The target was a ribosomal protein/NADH dehydrogenase domain-containing protein from Saccharomycetales.

Target sequence: MSKFVIPTALKELRFHLSQTGEASIPVRNFLTKNYPSLKTQSNYKLPILIRESYGIPPTLTARFERGEEVKTSLEGLDEAGVEKALNELLKR

Starting nanobody, numbered sequentially along the chain: EVQLVESGGGVVQPGGSLRLSCVASRITFGLDFMAWYRQTPGNQRDWLATIDYFGTADYADSVKGRFTVSRDNAKNTVYLQMNSLRPEDTALYYCRDLDLDYWGQGTLVTVSS

A model of the two together, with the target as the first chain:
């Protein structure tokens, strides 16, 4: 069973992290492990963009068809929490 | 817009090595999901390797063990190290940004016996 179910309405994922901040470590670890699955399960058609800046808190933005965007904080989440937050965005 | 430029191609004897580079310009942030392809005349472009932002790579069976993809995110550059080259590796080599669907213009590798 697929770890992620990527809706056709989803057009882009963007992760904003800090390069060295502790709050971004679980997000970076989650992405290191799961980026390949996200690409394969979207048939390599979903852009998954990583944007690093100094000192920013981790956030996830999903862009859907017609330009609708949903943003959620990943701050304070462990790897399992990051996965849950992503899957909640995917279910929209 | 992103512009991809490949370099490092040339003529090499069988068993030799080459290192290709793919440099991206006109981006505010680093490269994300990148790939190398090659093409011989009259054929479709063949996928060779991918590398994600975090350095995790995957390879086509035909090049596994001989080719290594790597990246330097600070330089917006992806590399393809090609070892144990064979005449059948002769091709035009392309890099591609798989998320934004940009291609470079290619660099020619010739392996002659």

All structures and binding effects here were computed, and none were measured.

The first variant was Phe33Ile + Asp52Asn. The binder's Phe33, in CDR1, lay against target Tyr35, Lys39 and Tyr44, and its Asp52, in CDR2, also touched Tyr35. The predicted effect on binding was strongly unfavorable. No reliable pose emerged. Isoleucine may have been a poor substitute for a flat ring, though the pair left the cause open.

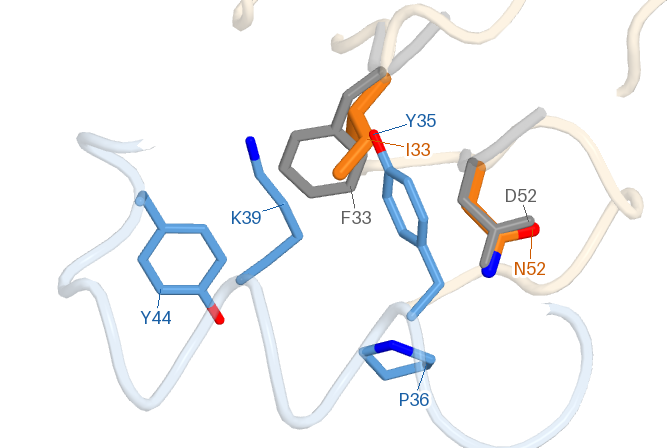
Phe33Ile + Asp52Asn on the parent's pose near Tyr35 and Lys39, with old side chains gray, new ones orange and target residues blue. Throughout, dashed lines are the polar contacts of just the one model drawn; the text counts only contacts that most of the models share.

Next came Phe54Met in CDR2, where the ring nestled among target Arg28, Leu31, Thr32 and Ile50. Binding dropped sharply, per the model. The binder could not be placed with confidence. Methionine is hydrophobic too, so this patch between helix and strand probably needed the ring's breadth and rigidity.

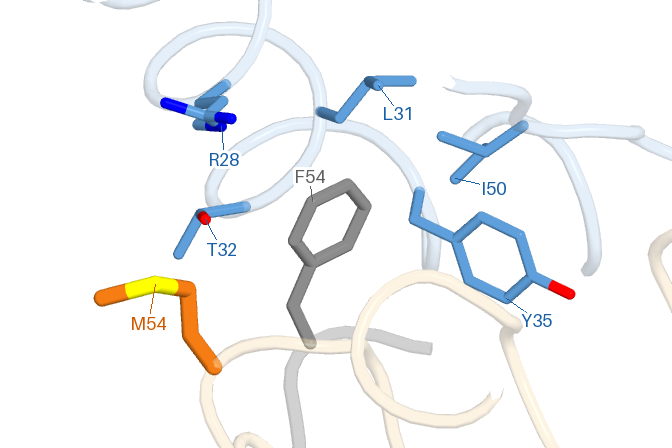
Phe54Met beside target Arg28, Leu31, Thr32 and Ile50.

Phe29Tyr added a hydroxyl to a CDR1 ring that rested on target Arg51. The short version: better predicted binding. Tyr29 made no consistent target contact, and the binder's Asp99 lost touch with target Leu49, so the contacts did not explain the gain. This variant became the parent, the design that further mutations were built on.

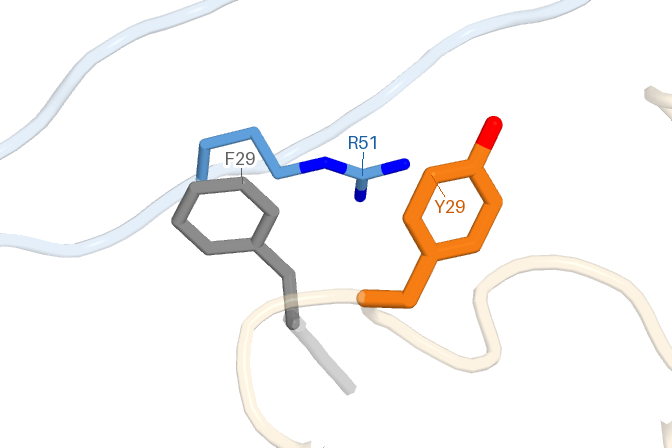
Phe29Tyr beside target Arg51.

Asp52Asn + Leu100Phe changed a CDR2 residue touching target Tyr35 and a CDR3 residue touching target Leu49. Introduced into the parent, the pair produced a predicted gain in binding. Asn52 stayed on Tyr35, Phe100 covered both Pro47 and Leu49, and the binder's Tyr53 gained packing against target Glu52. The larger ring plausibly buried more nonpolar surface, although this variant alone could not assign credit. Both mutations were carried forward.

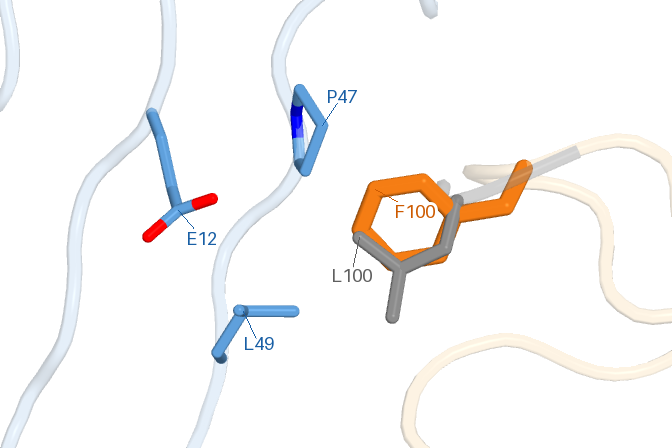
Leu100Phe near target Pro47 and Leu49.

In Phe33Val + Asp99Thr, the ring against target Tyr35, Lys39 and Tyr44 was replaced along with a CDR3 aspartate that formed a salt bridge to Lys39 and touched Pro47. The modelled grip loosened greatly. No dependable complex was found, perhaps because Lys39 lost its aromatic neighbor and its charge partner together.

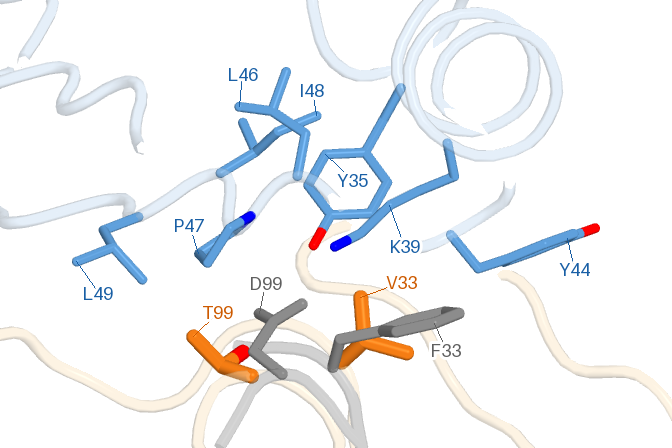
Phe33Val + Asp99Thr on the parent's pose, near target Tyr35, Lys39 and Pro47.

Asp32Ala + Asp99Arg altered both salt bridges. Asp32, in CDR1, paired with target Arg51, hydrogen-bonded to the Ile50 backbone and touched Leu49, while Asp99 paired with Lys39. The computed effect was very unfavorable. The pose became uncertain. Alanine could make neither polar bond, and arginine would have put a positive charge near Lys39.

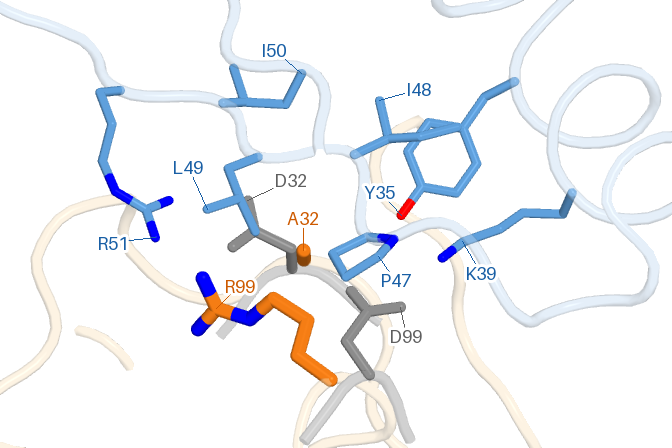
Asp32Ala + Asp99Arg on the parent's pose, near target Lys39, Ile50 and Arg51.

Phe33Lys + Phe54Tyr changed the ring beside target Tyr35, Lys39 and Tyr44 and the ring now contacting Leu31, Thr32, Tyr35 and Ile50. Predicted binding fell steeply. With no trustworthy pose, I could only suspect repulsion from Lys39, a poorly accommodated hydroxyl at position 54, or both.

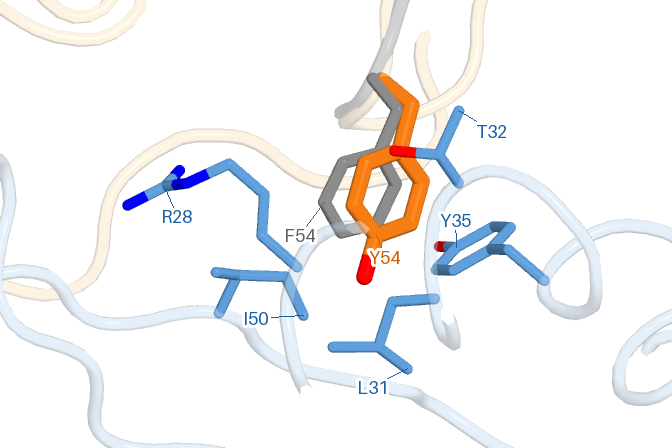
Phe54Tyr on the parent's pose, beside target Leu31, Thr32, Tyr35 and Ile50.

Phe54Glu + Phe100Leu replaced the rings on the target's Leu31/Ile50 and Pro47/Leu49 patches. In short, binding was expected to be much worse. The model settled on no clear arrangement. Leucine had been tolerated at position 100 earlier, making a charge on the largely nonpolar Leu31/Ile50 patch the stronger suspect.

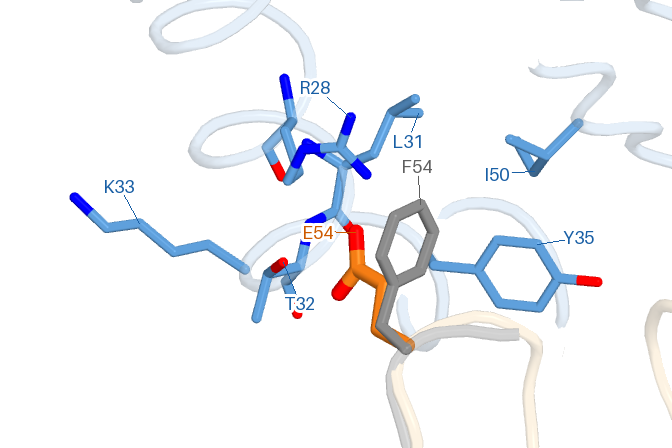
Phe54Glu on the parent's pose, near target Arg28, Leu31 and Ile50.

Phe54Met + Phe100Pro changed those same two rings. Put into the parent, they produced a large predicted loss. The docking was unreliable. Methionine had already been damaging alone, so proline's effect on the CDR3 backbone could not be judged.

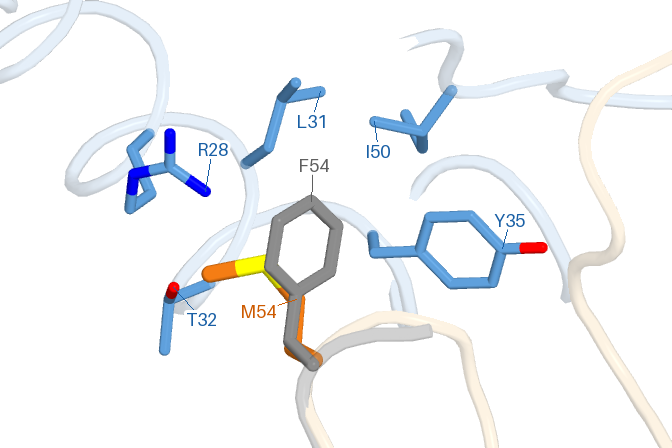
Phe54Met on the parent's pose, beside target Leu31, Tyr35 and Ile50.

Asp32Thr changed only the residue that engaged target Leu49, the Ile50 backbone and Arg51. The predicted hold weakened considerably. Thr32 still touched Leu49, but the hydrogen bond and salt bridge were gone. The binder's Tyr29 picked up contacts with target Arg14 and Leu49, including a hydrogen bond to Arg14, which apparently could not make up for the carboxylate.

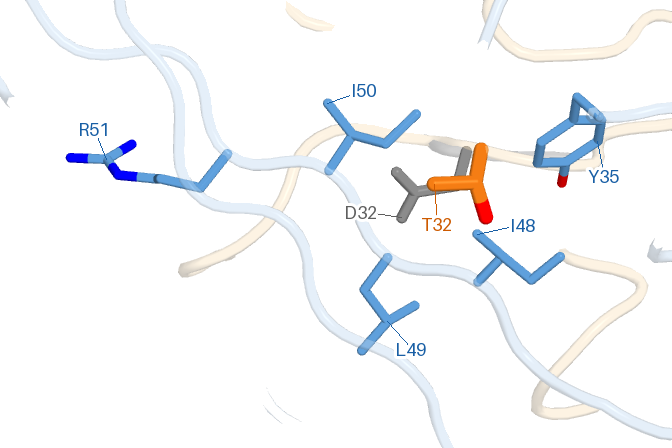
Asp32Thr beside target Leu49, Ile50 and Arg51.

Gly30Arg + Phe33Tyr paired two CDR1 mutations. Gly30 only grazed target Arg51, and Phe33 lay against Tyr35, Lys39 and Tyr44. The predicted effect was favorable. Arg30 packed against Arg51, while Tyr33 kept Tyr35 and Lys39 but no longer contacted Tyr44. Arginines can stack despite their like charges, and tyrosine preserved the ring, but neither mutation was tested alone. This became the parent.

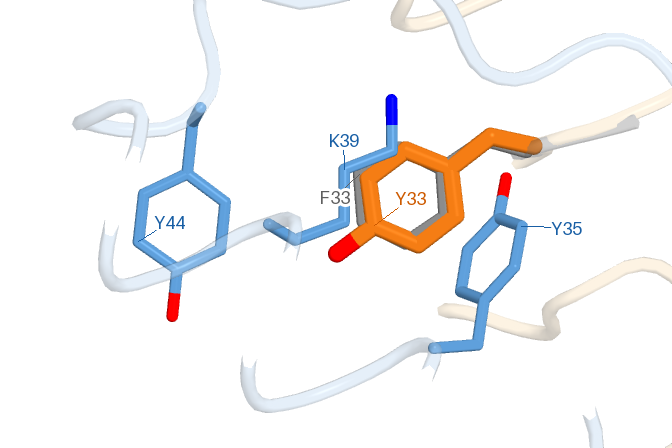
Phe33Tyr near target Tyr35, Lys39 and Tyr44.

Arg30Met + Thr56Asn replaced the arginine lying on target Arg51 and a CDR2 threonine that just brushed target Thr32. Binding declined markedly, per the model. No convincing pose remained. Since glycine had been tolerated at position 30, the lost arginine contact did not readily explain so large a drop.

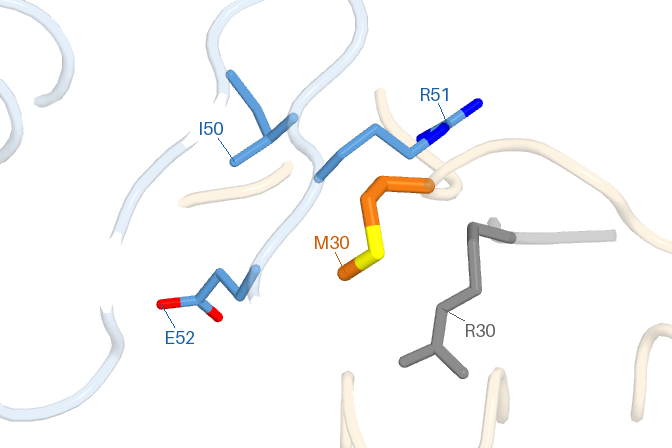
Arg30Met on the parent's pose, near target Ile50, Arg51 and Glu52.

Asn52Leu + Phe54Leu put leucines where Asn52 touched target Tyr35 and Phe54 contacted Arg28, Leu31, Thr32, Tyr35 and Ile50. The upshot was a prediction of far weaker binding. The binder's placement was doubtful. As with methionine, hydrophobicity may not have replaced the ring's shape, though Leu52 could also have contributed.

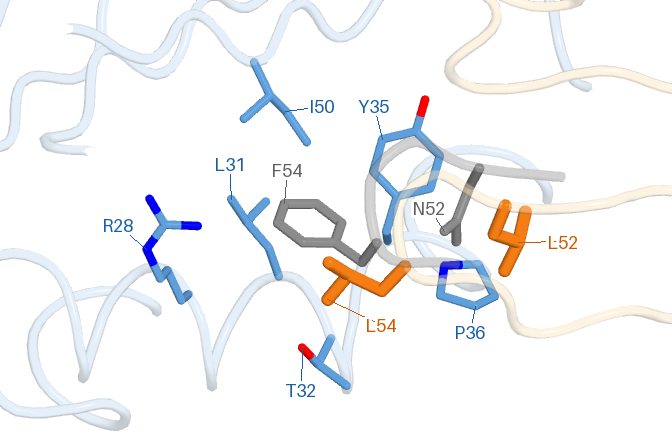
Asn52Leu + Phe54Leu near target Leu31, Tyr35 and Ile50.

Asp99Lys + Phe100Asp altered the CDR3 salt bridge to target Lys39 and the ring on Pro47 and Leu49. Together they brought a heavy predicted loss. No pose was well supported. Both looked mismatched, with lysine facing lysine and a carboxylate facing nonpolar side chains.

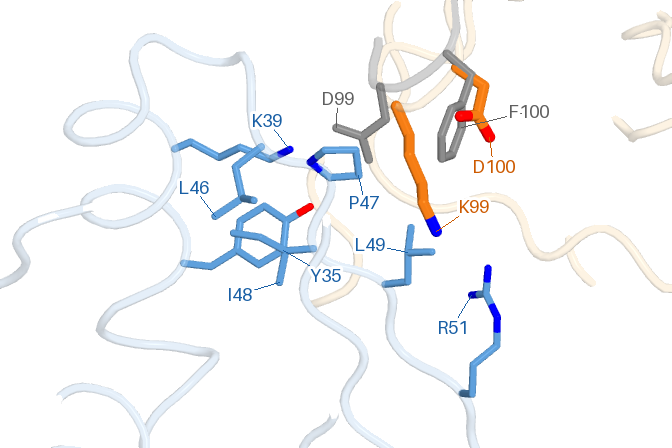
Asp99Lys + Phe100Asp on the parent's pose, near target Lys39, Pro47 and Leu49.

Asn52Asp restored the original residue next to target Tyr35. The modelled grip neither tightened nor loosened appreciably. Asp52 made the same contact, and the parent kept Asn52. Charge seemed to matter little here, which pointed to Phe100 as the source of the earlier paired gain and to Ile33 as the problem in the first variant.

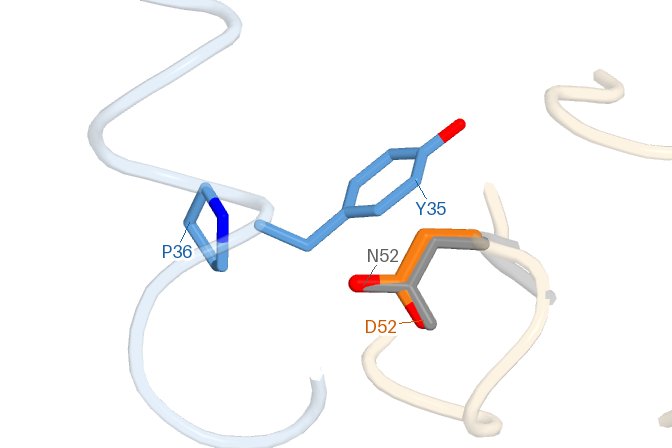
Asn52Asp beside target Tyr35 and Pro36.

Asp99Tyr changed only the residue that bridged to target Lys39 and touched Pro47. Its computed effect was severely unfavorable. The complex could not be modelled reliably. Tyrosine is bulkier and uncharged, so the result suggested a need for a compact acid here.

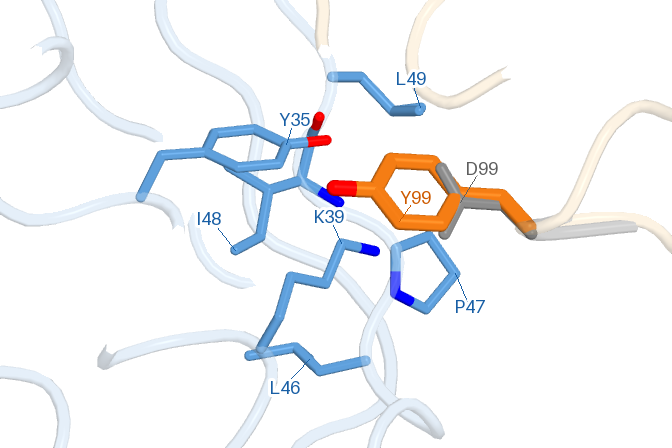
Asp99Tyr on the parent's pose, near target Tyr35, Lys39 and Pro47.

Phe54Leu + Asp99Gln replaced the ring on target Leu31 and Ile50 and the charge partner of Lys39. Modelled binding dropped a long way. The pose was again unresolved. Glutamine can hydrogen-bond but cannot form a salt bridge, and leucine covers less surface than phenylalanine, so either could have been responsible.

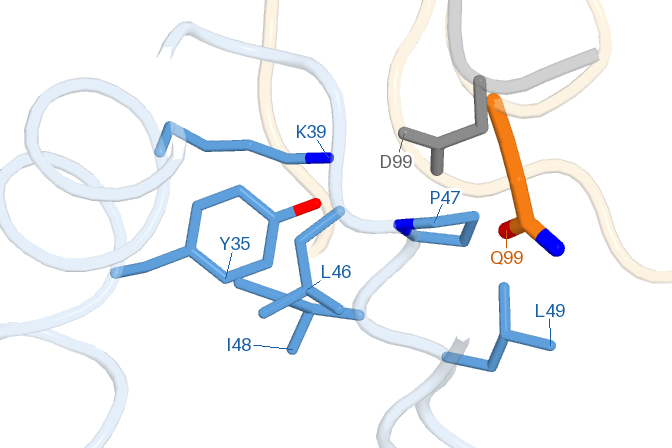
Asp99Gln on the parent's pose, near target Lys39, Pro47 and Leu49.

Asn52Ile + Phe100Gln changed the residues on target Tyr35 and on Pro47 and Leu49. The short version: much poorer computed binding. Ile52 still touched Tyr35, but the binder's Phe54 no longer did, and Gln100 had no lasting target contact. Branched isoleucine may have disturbed the neighboring ring, while polar glutamine probably suited the nonpolar patch badly.

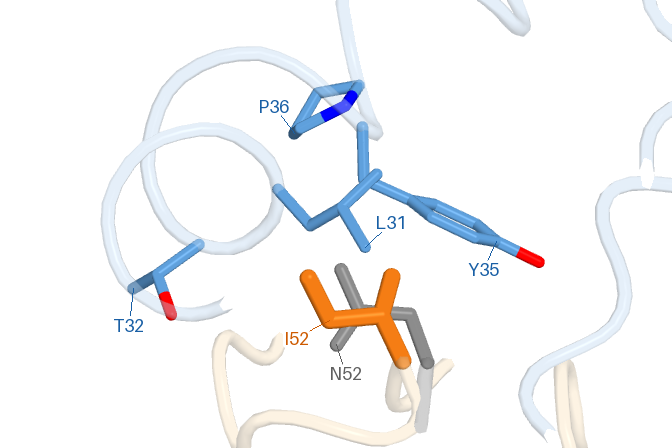
Asn52Ile near target Thr32, Tyr35 and Pro36.

Tyr53Leu + Phe54Lys replaced adjacent CDR2 rings. Tyr53 lay on target Ile50 and Glu52 and hydrogen-bonded to the latter, while Phe54 contacted the patch running from Arg28 to Ile50. The pair produced a major predicted loss. No credible pose was found. Leucine could not supply that hydrogen bond, and lysine would have brought positive charge near Arg28 and a largely nonpolar surface.

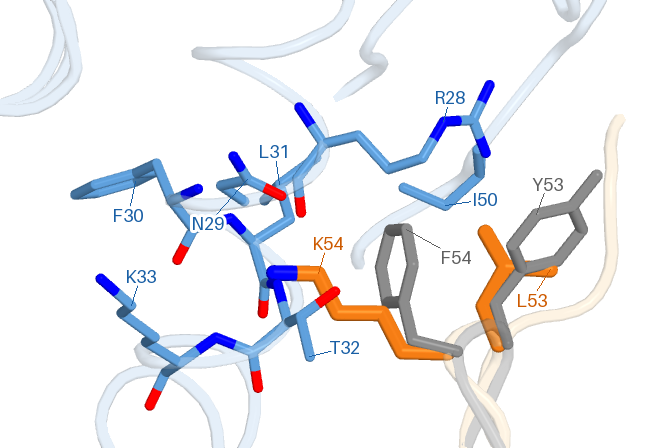
Tyr53Leu + Phe54Lys on the parent's pose, near target Arg28, Leu31 and Ile50.

The best design carried Phe29Tyr + Gly30Arg + Phe33Tyr + Asp52Asn + Leu100Phe. It was predicted to bind far better than the starting nanobody, with a confidently modelled interface.

Final sequence: EVQLVESGGGVVQPGGSLRLSCVASRITYRLDYMAWYRQTPGNQRDWLATINYFGTADYADSVKGRFTVSRDNAKNTVYLQMNSLRPEDTALYYCRDLDFDYWGQGTLVTVSS

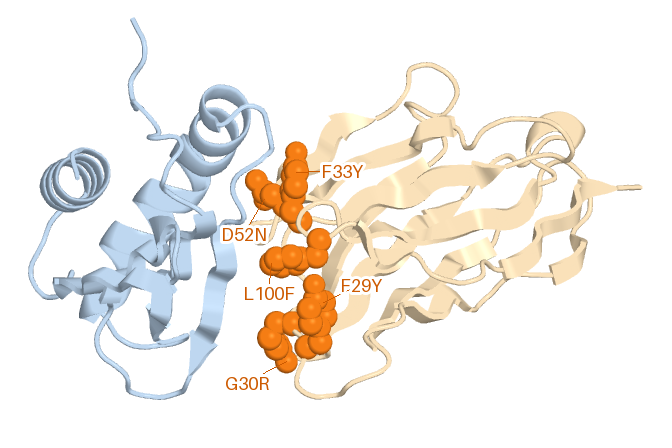
The final complex, with the target pale blue, the binder pale orange and side chains that differ from the start as orange spheres.

For this target, the predictions favored two acidic anchors supported by aromatic packing. Binder Asp32 paired with target Arg51 and the Ile50 backbone, Asp99 paired with Lys39, and Phe54 covered the patch around Leu31 and Ile50. Each had a single replacement that sharply lowered predicted binding, making these the clearest residues to keep.

With less direct evidence, the predictions also favored an aromatic residue at position 33 against target Tyr35 and Lys39, Tyr53 against Ile50 and Glu52, and a large hydrophobic residue at 100, preferably phenylalanine, over Pro47 and Leu49. Position 52 accepted asparagine or aspartate. Tyr29 helped for unclear reasons, and Arg30 helped, if at all, as half of a pair. The predictions argued against neutralizing or reversing either anchor, swapping interface rings for aliphatic chains, and putting polar or charged groups on the nonpolar patches.